# Fitting a minibinder to cytochrome c oxidase subunit 5A

A surface that mixes hydrophobic side chains, charges and exposed backbone poses a chemical problem: a binder must cover the oily parts while giving polar groups partners in place of water. Here that surface belongs to mitochondrial cytochrome c oxidase subunit 5A from Caenorhabditis elegans.

Target sequence: GHGDDIMEKWPADKFDNHFINYLNRPEIDGWEVRKALSELHDYDVIPDPKVVEAALRACRRVNDFALAVRFLEAIKIKCGAQKNRDTVYAYIVKQVEPVLKELGIDTPEQLGYGEPEFFVPEPEYWWEKKWYKDYGYDKHPNIQI

Starting binder, a helical protein of 71 residues: GAEERVREARQVVEEEAADSGLSRRRRLRILQFTRLYLAAIRESLPDAETKREADEVERRAREAFDALRRQ

The two are predicted to dock like this:
Amino acid sequence: GHGDDIMEKWPADKFDNHFINYLNRPEIDGWEVRKALSELHDYDVIPDPKVVEAALRACRRVNDFALAVRFLEAIKIKCGAQKNRDTVYAYIVKQVEPVLKELGIDTPEQLGYGEPEFFVPEPEYWWEKKWYKDYGYDKHPNIQI
Amino acid sequence: GAEERVREARQVVEEEAADSGLSRRRRLRILQFTRLYLAAIRESLPDAETKREADEVERRAREAFDALRRQ
Repeated sequence: GHGDDIMEKWPADKFDNHFINYLNRPEIDGWEVRKALSELHDYDVIPDPKVVEAALRACRRVNDFALAVRFLEAIKIKCGAQKNRDTVYAYIVKQVEPVLKELGIDTPEQLGYGEPEFFVPEPEYWWEKKWYKDYGYDKHPNIQI
Repeated sequence: GAEERVREARQVVEEEAADSGLSRRRRLRILQFTRLYLAAIRESLPDAETKREADEVERRAREAFDALRRQ
């Protein structure tokens, strides 16, 4: 991972609050939002709904709704091919559904990204490429995301 | 049913807290995933006793996660 990164040793609440506080800054810019979400995914954690809310609001603040949709996709990928992936992902989406409606953000499913035909994950962001290999999708072709 | 899922989640949490032999990264992810799963099904659990058990397992998963992270 990050070598001497003390954040890997933080209890979950402190870890979550770090990202929430960073993402809630009113002066945050688009590069900072992308960097924060990238770092969040590097720690190989599924973000708690309160962290997801902060991320979505930050994406709105910088007017980058495509990033919000991709963040939700990354969460779905992070839930993996594990049994009950759909249950955990649906729970997260349900918990932030009021925020999505408030902000006018469509889910990947609402945009049609959930279509299985001919789907082969082709990561476009470096975090998606890393997650693709970390979850073993390169060893199990035809696993849907 | 739902009671079986809570028992399975408890077994997973106990196994990962006791050093299952998986990498630290994998154990952390399994503990967090299990906690989120219990939260996801909580409202569908059939009675207060099952909900209390799920809450206890969720708490133990969080404790195991935090302890493992400090290592």

All structures and binding outcomes here are computed, not measured in a laboratory. Each variant makes substitutions in the baseline, the best binder so far, and is compared with it.

## 1. Arg24His + Arg35Asn + Arg69Met

Following Arg24His + Arg35Asn + Arg69Met, how does binding compare with the baseline? It is predicted to be far worse.

In helix 2, Arg24 hydrogen-bonds to the backbone of target Glu8, and Arg35 pairs with target Asp48. In helix 3, Arg69 bonds to the backbone of target Glu8 and Trp10 and lies against target Phe15. The variant cannot be placed reliably, so the loss cannot be traced to one substitution.

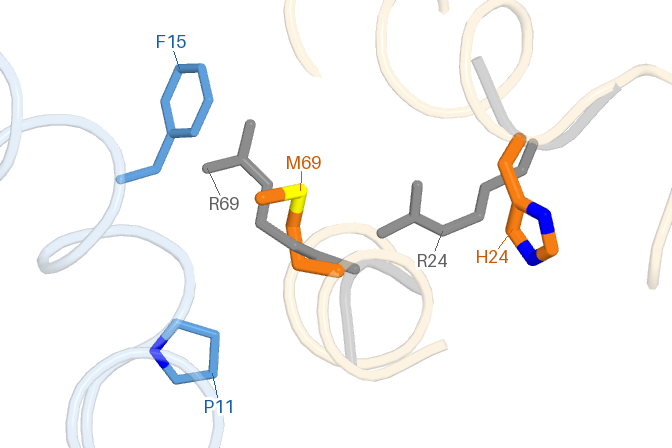
Arg69Met and Arg24His near target Pro11 and Phe15, with the old binder overlaid on the new pose (old side chains gray, new orange, target blue). These views use one predicted model apiece and draw its polar contacts as dashes; the description keeps to bonds found in a majority of the models.

## 2. Arg5Leu

Does Arg5Leu affect binding? It seems to: predicted binding weakens.

Leucine removes a positive charge in helix 1 near target Lys83, but finds no lasting contact. Despite gains elsewhere, binder Tyr37 and Ala40 lose packing on target Val88 and Thr87 respectively, which may outweigh the relieved repulsion.

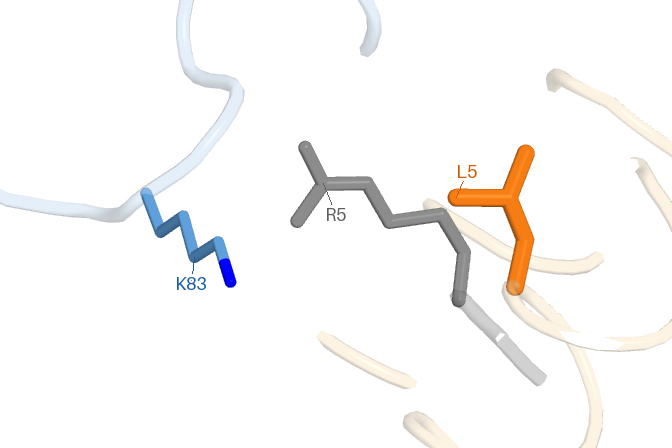
Arg5Leu beside target Lys83.

## 3. Asp66Glu

Would Asp66Glu hurt binding? Yes, it is predicted to hurt badly.

Asp66, in helix 3, rests on target Pro11 and hydrogen-bonds to the backbone of target Ala12. Glutamate keeps the charge, yet no dependable complex emerges. Its extra methylene may overshoot this close fit.

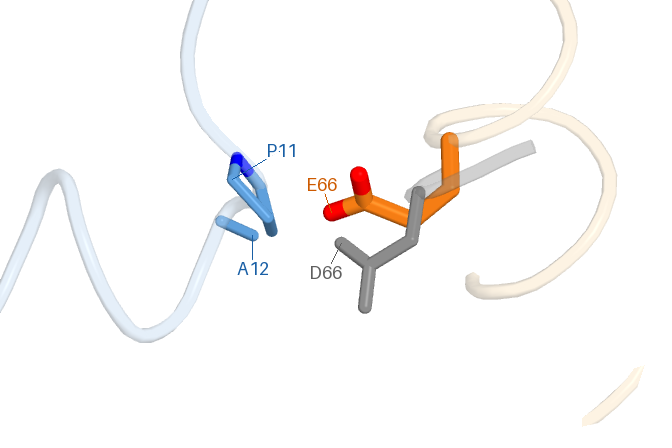
Asp66Glu beside target Pro11 and Ala12.

## 4. Tyr37Ile + Ala39Met + Ala40Tyr

How does Tyr37Ile + Ala39Met + Ala40Tyr compare with the baseline? Modelled binding is far worse.

The original helix 2 residues together cover target Asn84, Thr87, Val88 and Tyr91. Enlarging both alanines may crowd this patch, but the variant's placement is uncertain and the effects are inseparable.

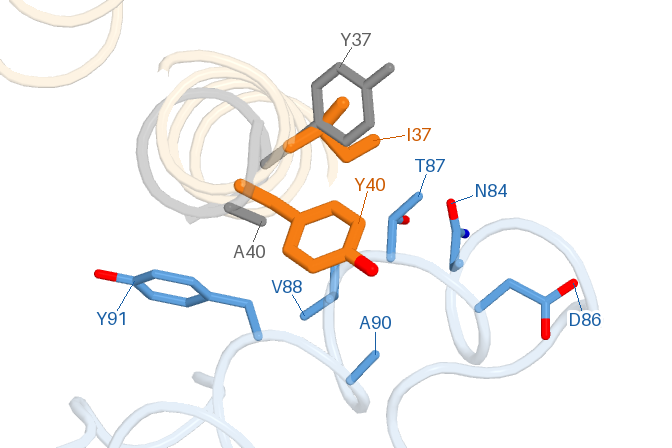
Ala40Tyr and Tyr37Ile near target Asn84, Thr87, Val88 and Tyr91.

## 5. Ile41Ser

Does Ile41Ser change binding? It seems to: computed binding weakens sharply.

Ile41, in helix 2, only grazes target Thr87, and the serine variant has no trustworthy pose. Target contacts do not explain this; perhaps isoleucine supports the binder's own fold.

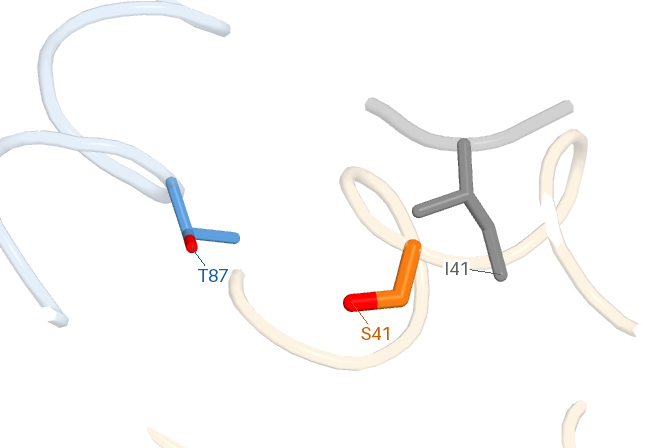
Ile41Ser near target Thr87.

## 6. Arg70Ala

Would Arg70Ala hurt binding? No, it is predicted to help.

Both side chains, at the end of helix 3, merely brush target Lys9, and the binder shifts. Removing positive charge near a lysine may help, though the contacts offer no clear explanation. Ala70 joins the baseline.

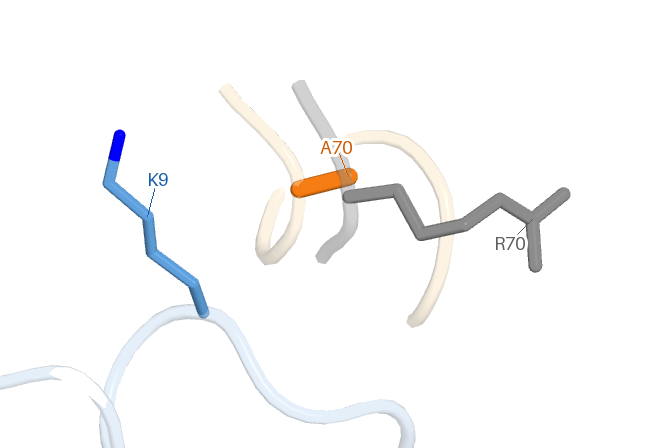
Arg70Ala near target Lys9.

## 7. Glu15Gln + Ala39Met + Gln71Tyr

Following Glu15Gln + Ala39Met + Gln71Tyr, how does the binder fare? It is expected to bind worse.

Met39 meets target Tyr91 as alanine does, while binder positions 15 and 71 still make little or no contact. The binder moves, and its Arg25 gains a salt bridge to target Asp134, but its Arg62 loses one to target Asp13. No single substitution can be blamed.

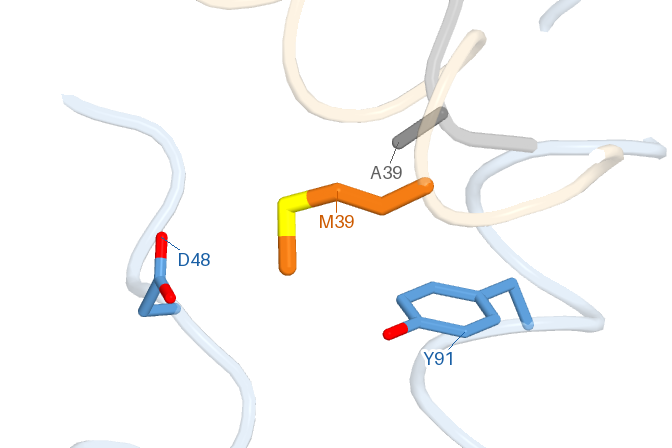
Ala39Met near target Asp48 and Tyr91.

## 8. Arg24Pro

Does Arg24Pro affect binding? It doesn't appear to in the prediction.

Proline gives up the hydrogen bond to the backbone of target Glu8, suggesting that this bond is dispensable. The position lies near the start of helix 2, where proline is usually easier to accommodate. The baseline keeps Arg24.

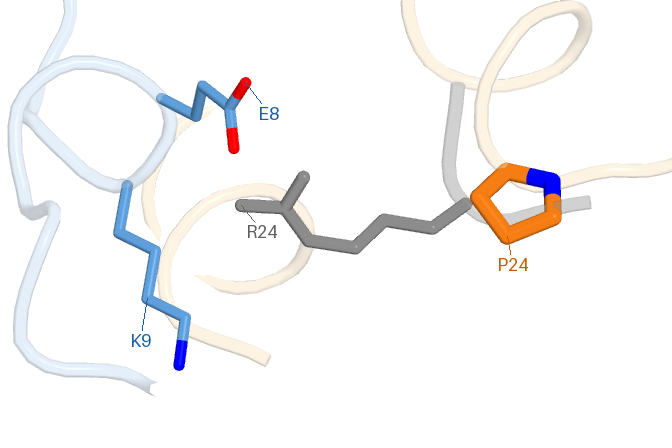
Arg24Pro near target Glu8 and Lys9.

## 9. Ala40Tyr

Would Ala40Tyr alone hurt binding? Yes, the predicted loss is large.

Alanine's methyl group tucks against target Thr87 and Tyr91, whereas tyrosine yields no reliable arrangement. The ring probably lacks room, which could also account for variant 4.

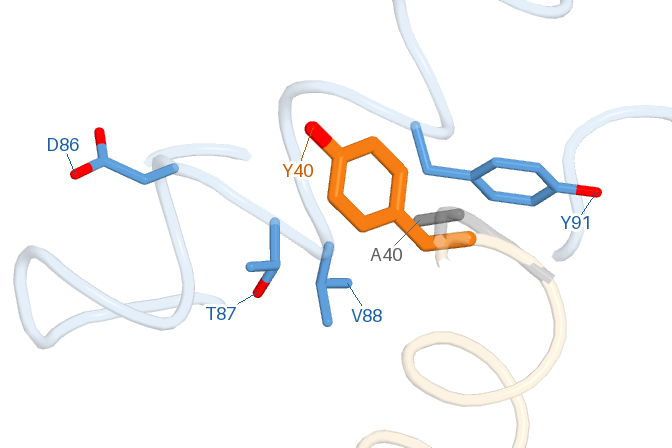
Ala40Tyr near target Thr87, Val88 and Tyr91.

## 10. Arg5Ile

How does Arg5Ile compare with the baseline? Predicted binding is slightly worse.

In this baseline, Arg5 has no stable partner. Isoleucine reaches target Trp126 and Trp131 as the binder shifts, but binder Tyr37 leaves target Asn84. New hydrophobic contact need not bring a net gain.

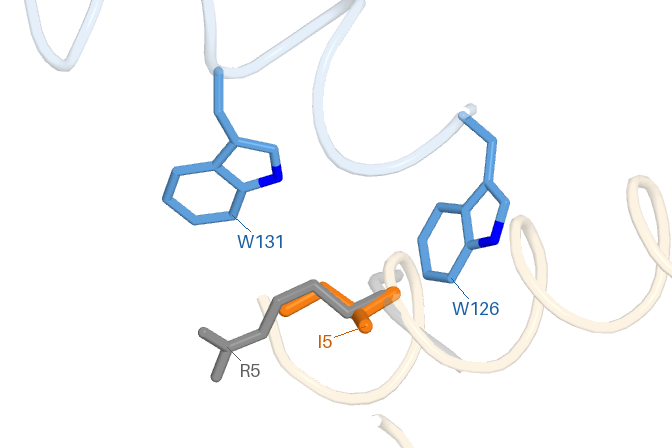
Arg5Ile near target Trp126 and Trp131, with the old binder overlaid on the new pose.

## 11. Gln32Asn

Does Gln32Asn affect binding? It seems to: predicted binding improves.

The shorter amide in helix 2 keeps its packing on target Val45 and its backbone hydrogen bond to target Ile46, though it stops packing against that isoleucine. Binder Phe65 now reaches target Val45, so shortening may allow a snugger fit. Asn32 is carried forward.

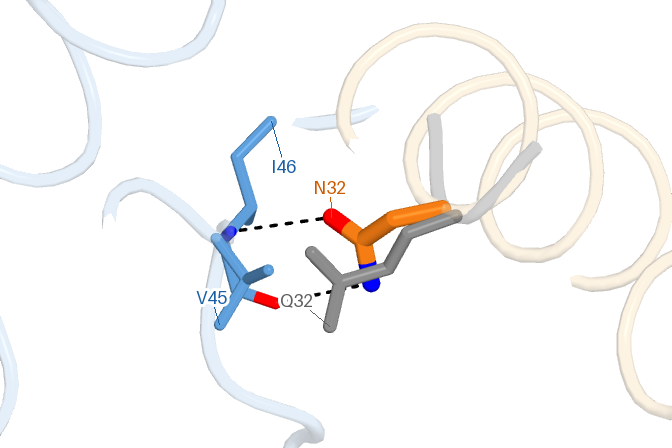
Gln32Asn beside target Val45 and Ile46.

## 12. Glu15Arg + Arg26Ala + Ala48Glu

Would Glu15Arg + Arg26Ala + Ala48Glu hurt binding? No, it is expected to help.

None of the replaced residues has a steady target partner. Now Arg15 in helix 1 hydrogen-bonds to the backbone of target Ile143, and Ala26 in helix 2 meets target Tyr135, while Glu48 in helix 3 remains unengaged. As the binder shifts, its Val12 and Leu22 settle on target Ile145 and Ile143 respectively. Holding the target's C-terminal stretch plausibly explains the joint gain. All three substitutions enter the baseline.

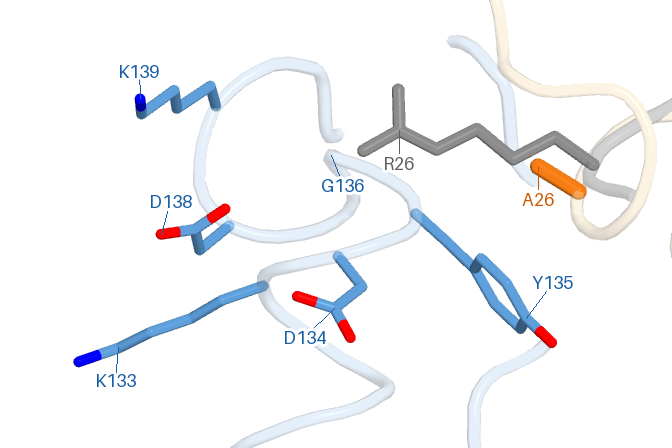
Arg26Ala near target Asp134, Tyr135 and Gly136.

## 13. Arg25Trp + Phe33His + Arg69Tyr

Following Arg25Trp + Phe33His + Arg69Tyr, how does binding compare? It is computed to be far worse.

Trp25 trades a salt bridge with target Asp44 for nearby packing. Phe33, in helix 2, fills a pocket including target Ile46, Cys79, Val88 and Ile145; the more polar histidine leaves most of it, contacting target Ile46 and Trp126. Tyr69 loses the backbone bonds to target Glu8 and Trp10. Any of these could contribute.

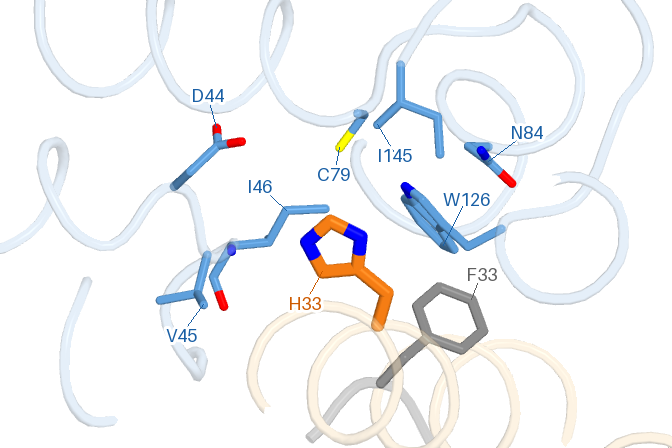
Phe33His near target Ile46, Cys79, Trp126 and Ile145.

## 14. Arg35Asn

Does Arg35Asn alone affect binding? No real change is predicted.

The salt bridge to target Asp48 disappears, while binder Arg29 gains one to target Asp134. The original pair may be worth little, or the new one may compensate. Arg35 stays.

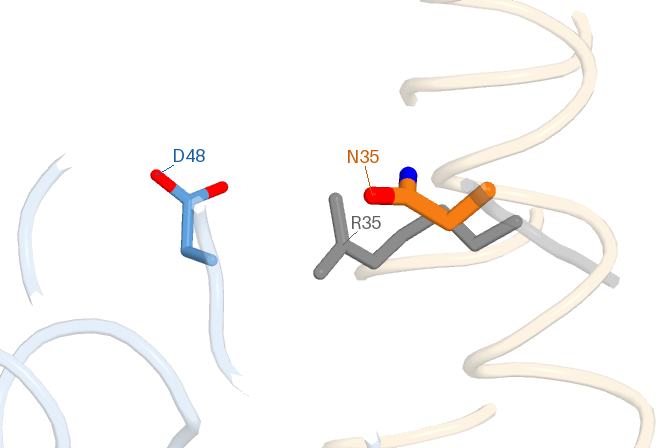
Arg35Asn near target Asp48.

## 15. Arg15Met + Arg29Gln + Phe33Leu

Would Arg15Met + Arg29Gln + Phe33Leu hurt binding? No, modelled binding is about the same.

Met15 replaces a backbone bond with packing on target Tyr132, Gly136 and Ile143. Gln29 holds target Asp44 through hydrogen bonds instead of a salt bridge. Leu33 leaves much of the pocket but touches target Val88, Trp126 and Ile145. Gains and losses may balance in the shifted pose, and the baseline stands.

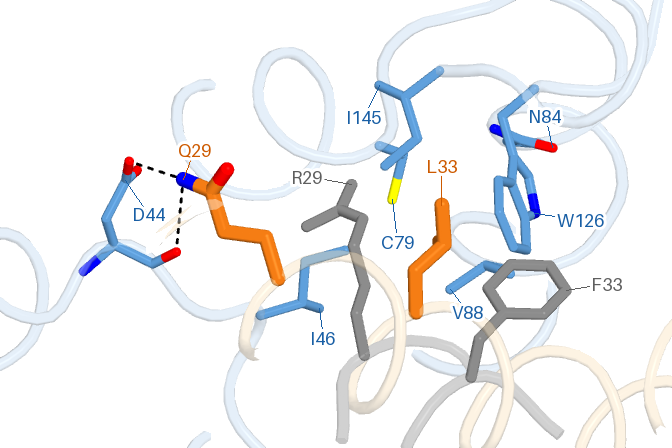
Phe33Leu and Arg29Gln near target Asp44, Val88, Trp126 and Ile145.

## 16. Arg15Glu + Asn32Gln + Asp66Glu

How does Arg15Glu + Asn32Gln + Asp66Glu compare with the baseline? Predicted binding is far worse.

Glu15 loses the bond to target Ile143, and Gln32 regains packing on target Ile46. Glu66 still bonds to target Ala12 but leaves target Pro11. Variant 3 makes Asp66Glu a suspect, though both reversions may add to the loss.

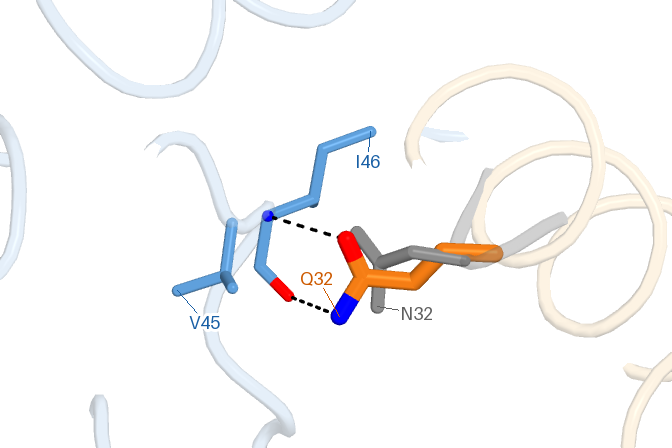
Asn32Gln beside target Val45 and Ile46.

## 17. Ala70Gln

Does Ala70Gln affect binding? Not appreciably, according to the prediction.

Glutamine only skims target Lys9 and Pro11. Its similar showing to alanine suggests that variant 6 benefits from losing arginine, rather than from alanine in particular. Ala70 remains.

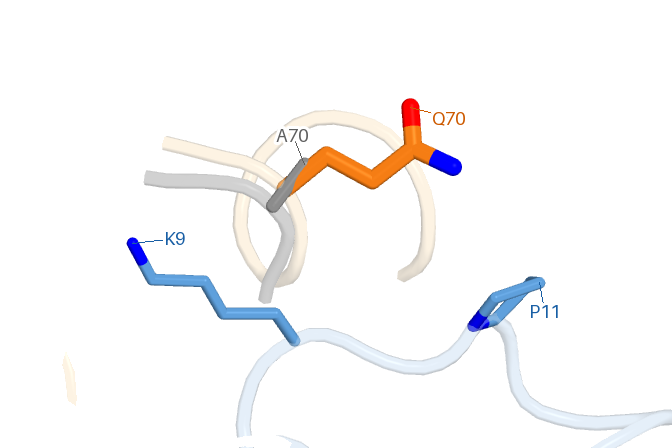
Ala70Gln near target Lys9 and Pro11.

## 18. Arg29Trp

Would Arg29Trp hurt binding? Yes, it is predicted to hurt slightly.

Tryptophan in helix 2 preserves the backbone bond to target Lys78 and leans on target Tyr132 instead of Tyr135. It cannot form the salt bridge with target Asp44, which may explain the small cost. Arg29 stays.

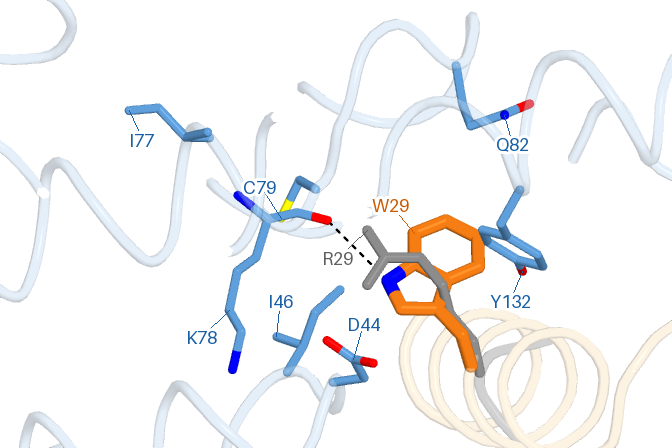
Arg29Trp near target Asp44, Lys78 and Tyr132.

## What this target wants

The best design is variant 12, carrying Glu15Arg + Arg26Ala + Gln32Asn + Ala48Glu + Arg70Ala. It is predicted to bind far better than the start, with a confidently modelled interface.

Final sequence: GAEERVREARQVVEREAADSGLSRRARLRILNFTRLYLAAIRESLPDEETKREADEVERRAREAFDALRAQ

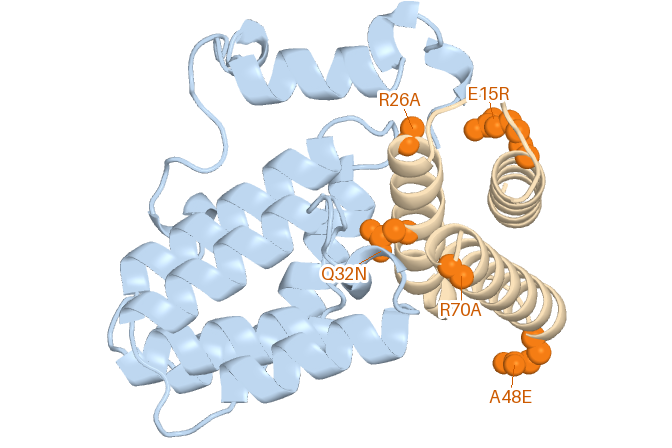
The final complex, with the target pale blue, the binder pale orange and substituted side chains as orange spheres.

The predictions favor a hydrophobic face on helix 2, where binder Phe33, Leu36 and Tyr37 cover the region around target Ile46 and Val88, and a small Ala40 sits against target Thr87 and Tyr91. Around it, they favor short polar side chains, binder Asn32 and Asp66, that bond to target backbone. Binder Arg69 also grips backbone, and Arg25 and Arg29 pair with target Asp44, although of these arginines only Arg29 is tested alone. Reaching the target's C-terminal stretch, as binder Arg15 and Ala26 do, appears useful, as does a neutral residue at position 70.

Binder positions 24 and 35 tolerate the single substitutions tried. The predictions disfavor a bulky ring at 40, a longer acid at 66, serine in place of Ile41 and, more mildly, leucine or isoleucine at 5.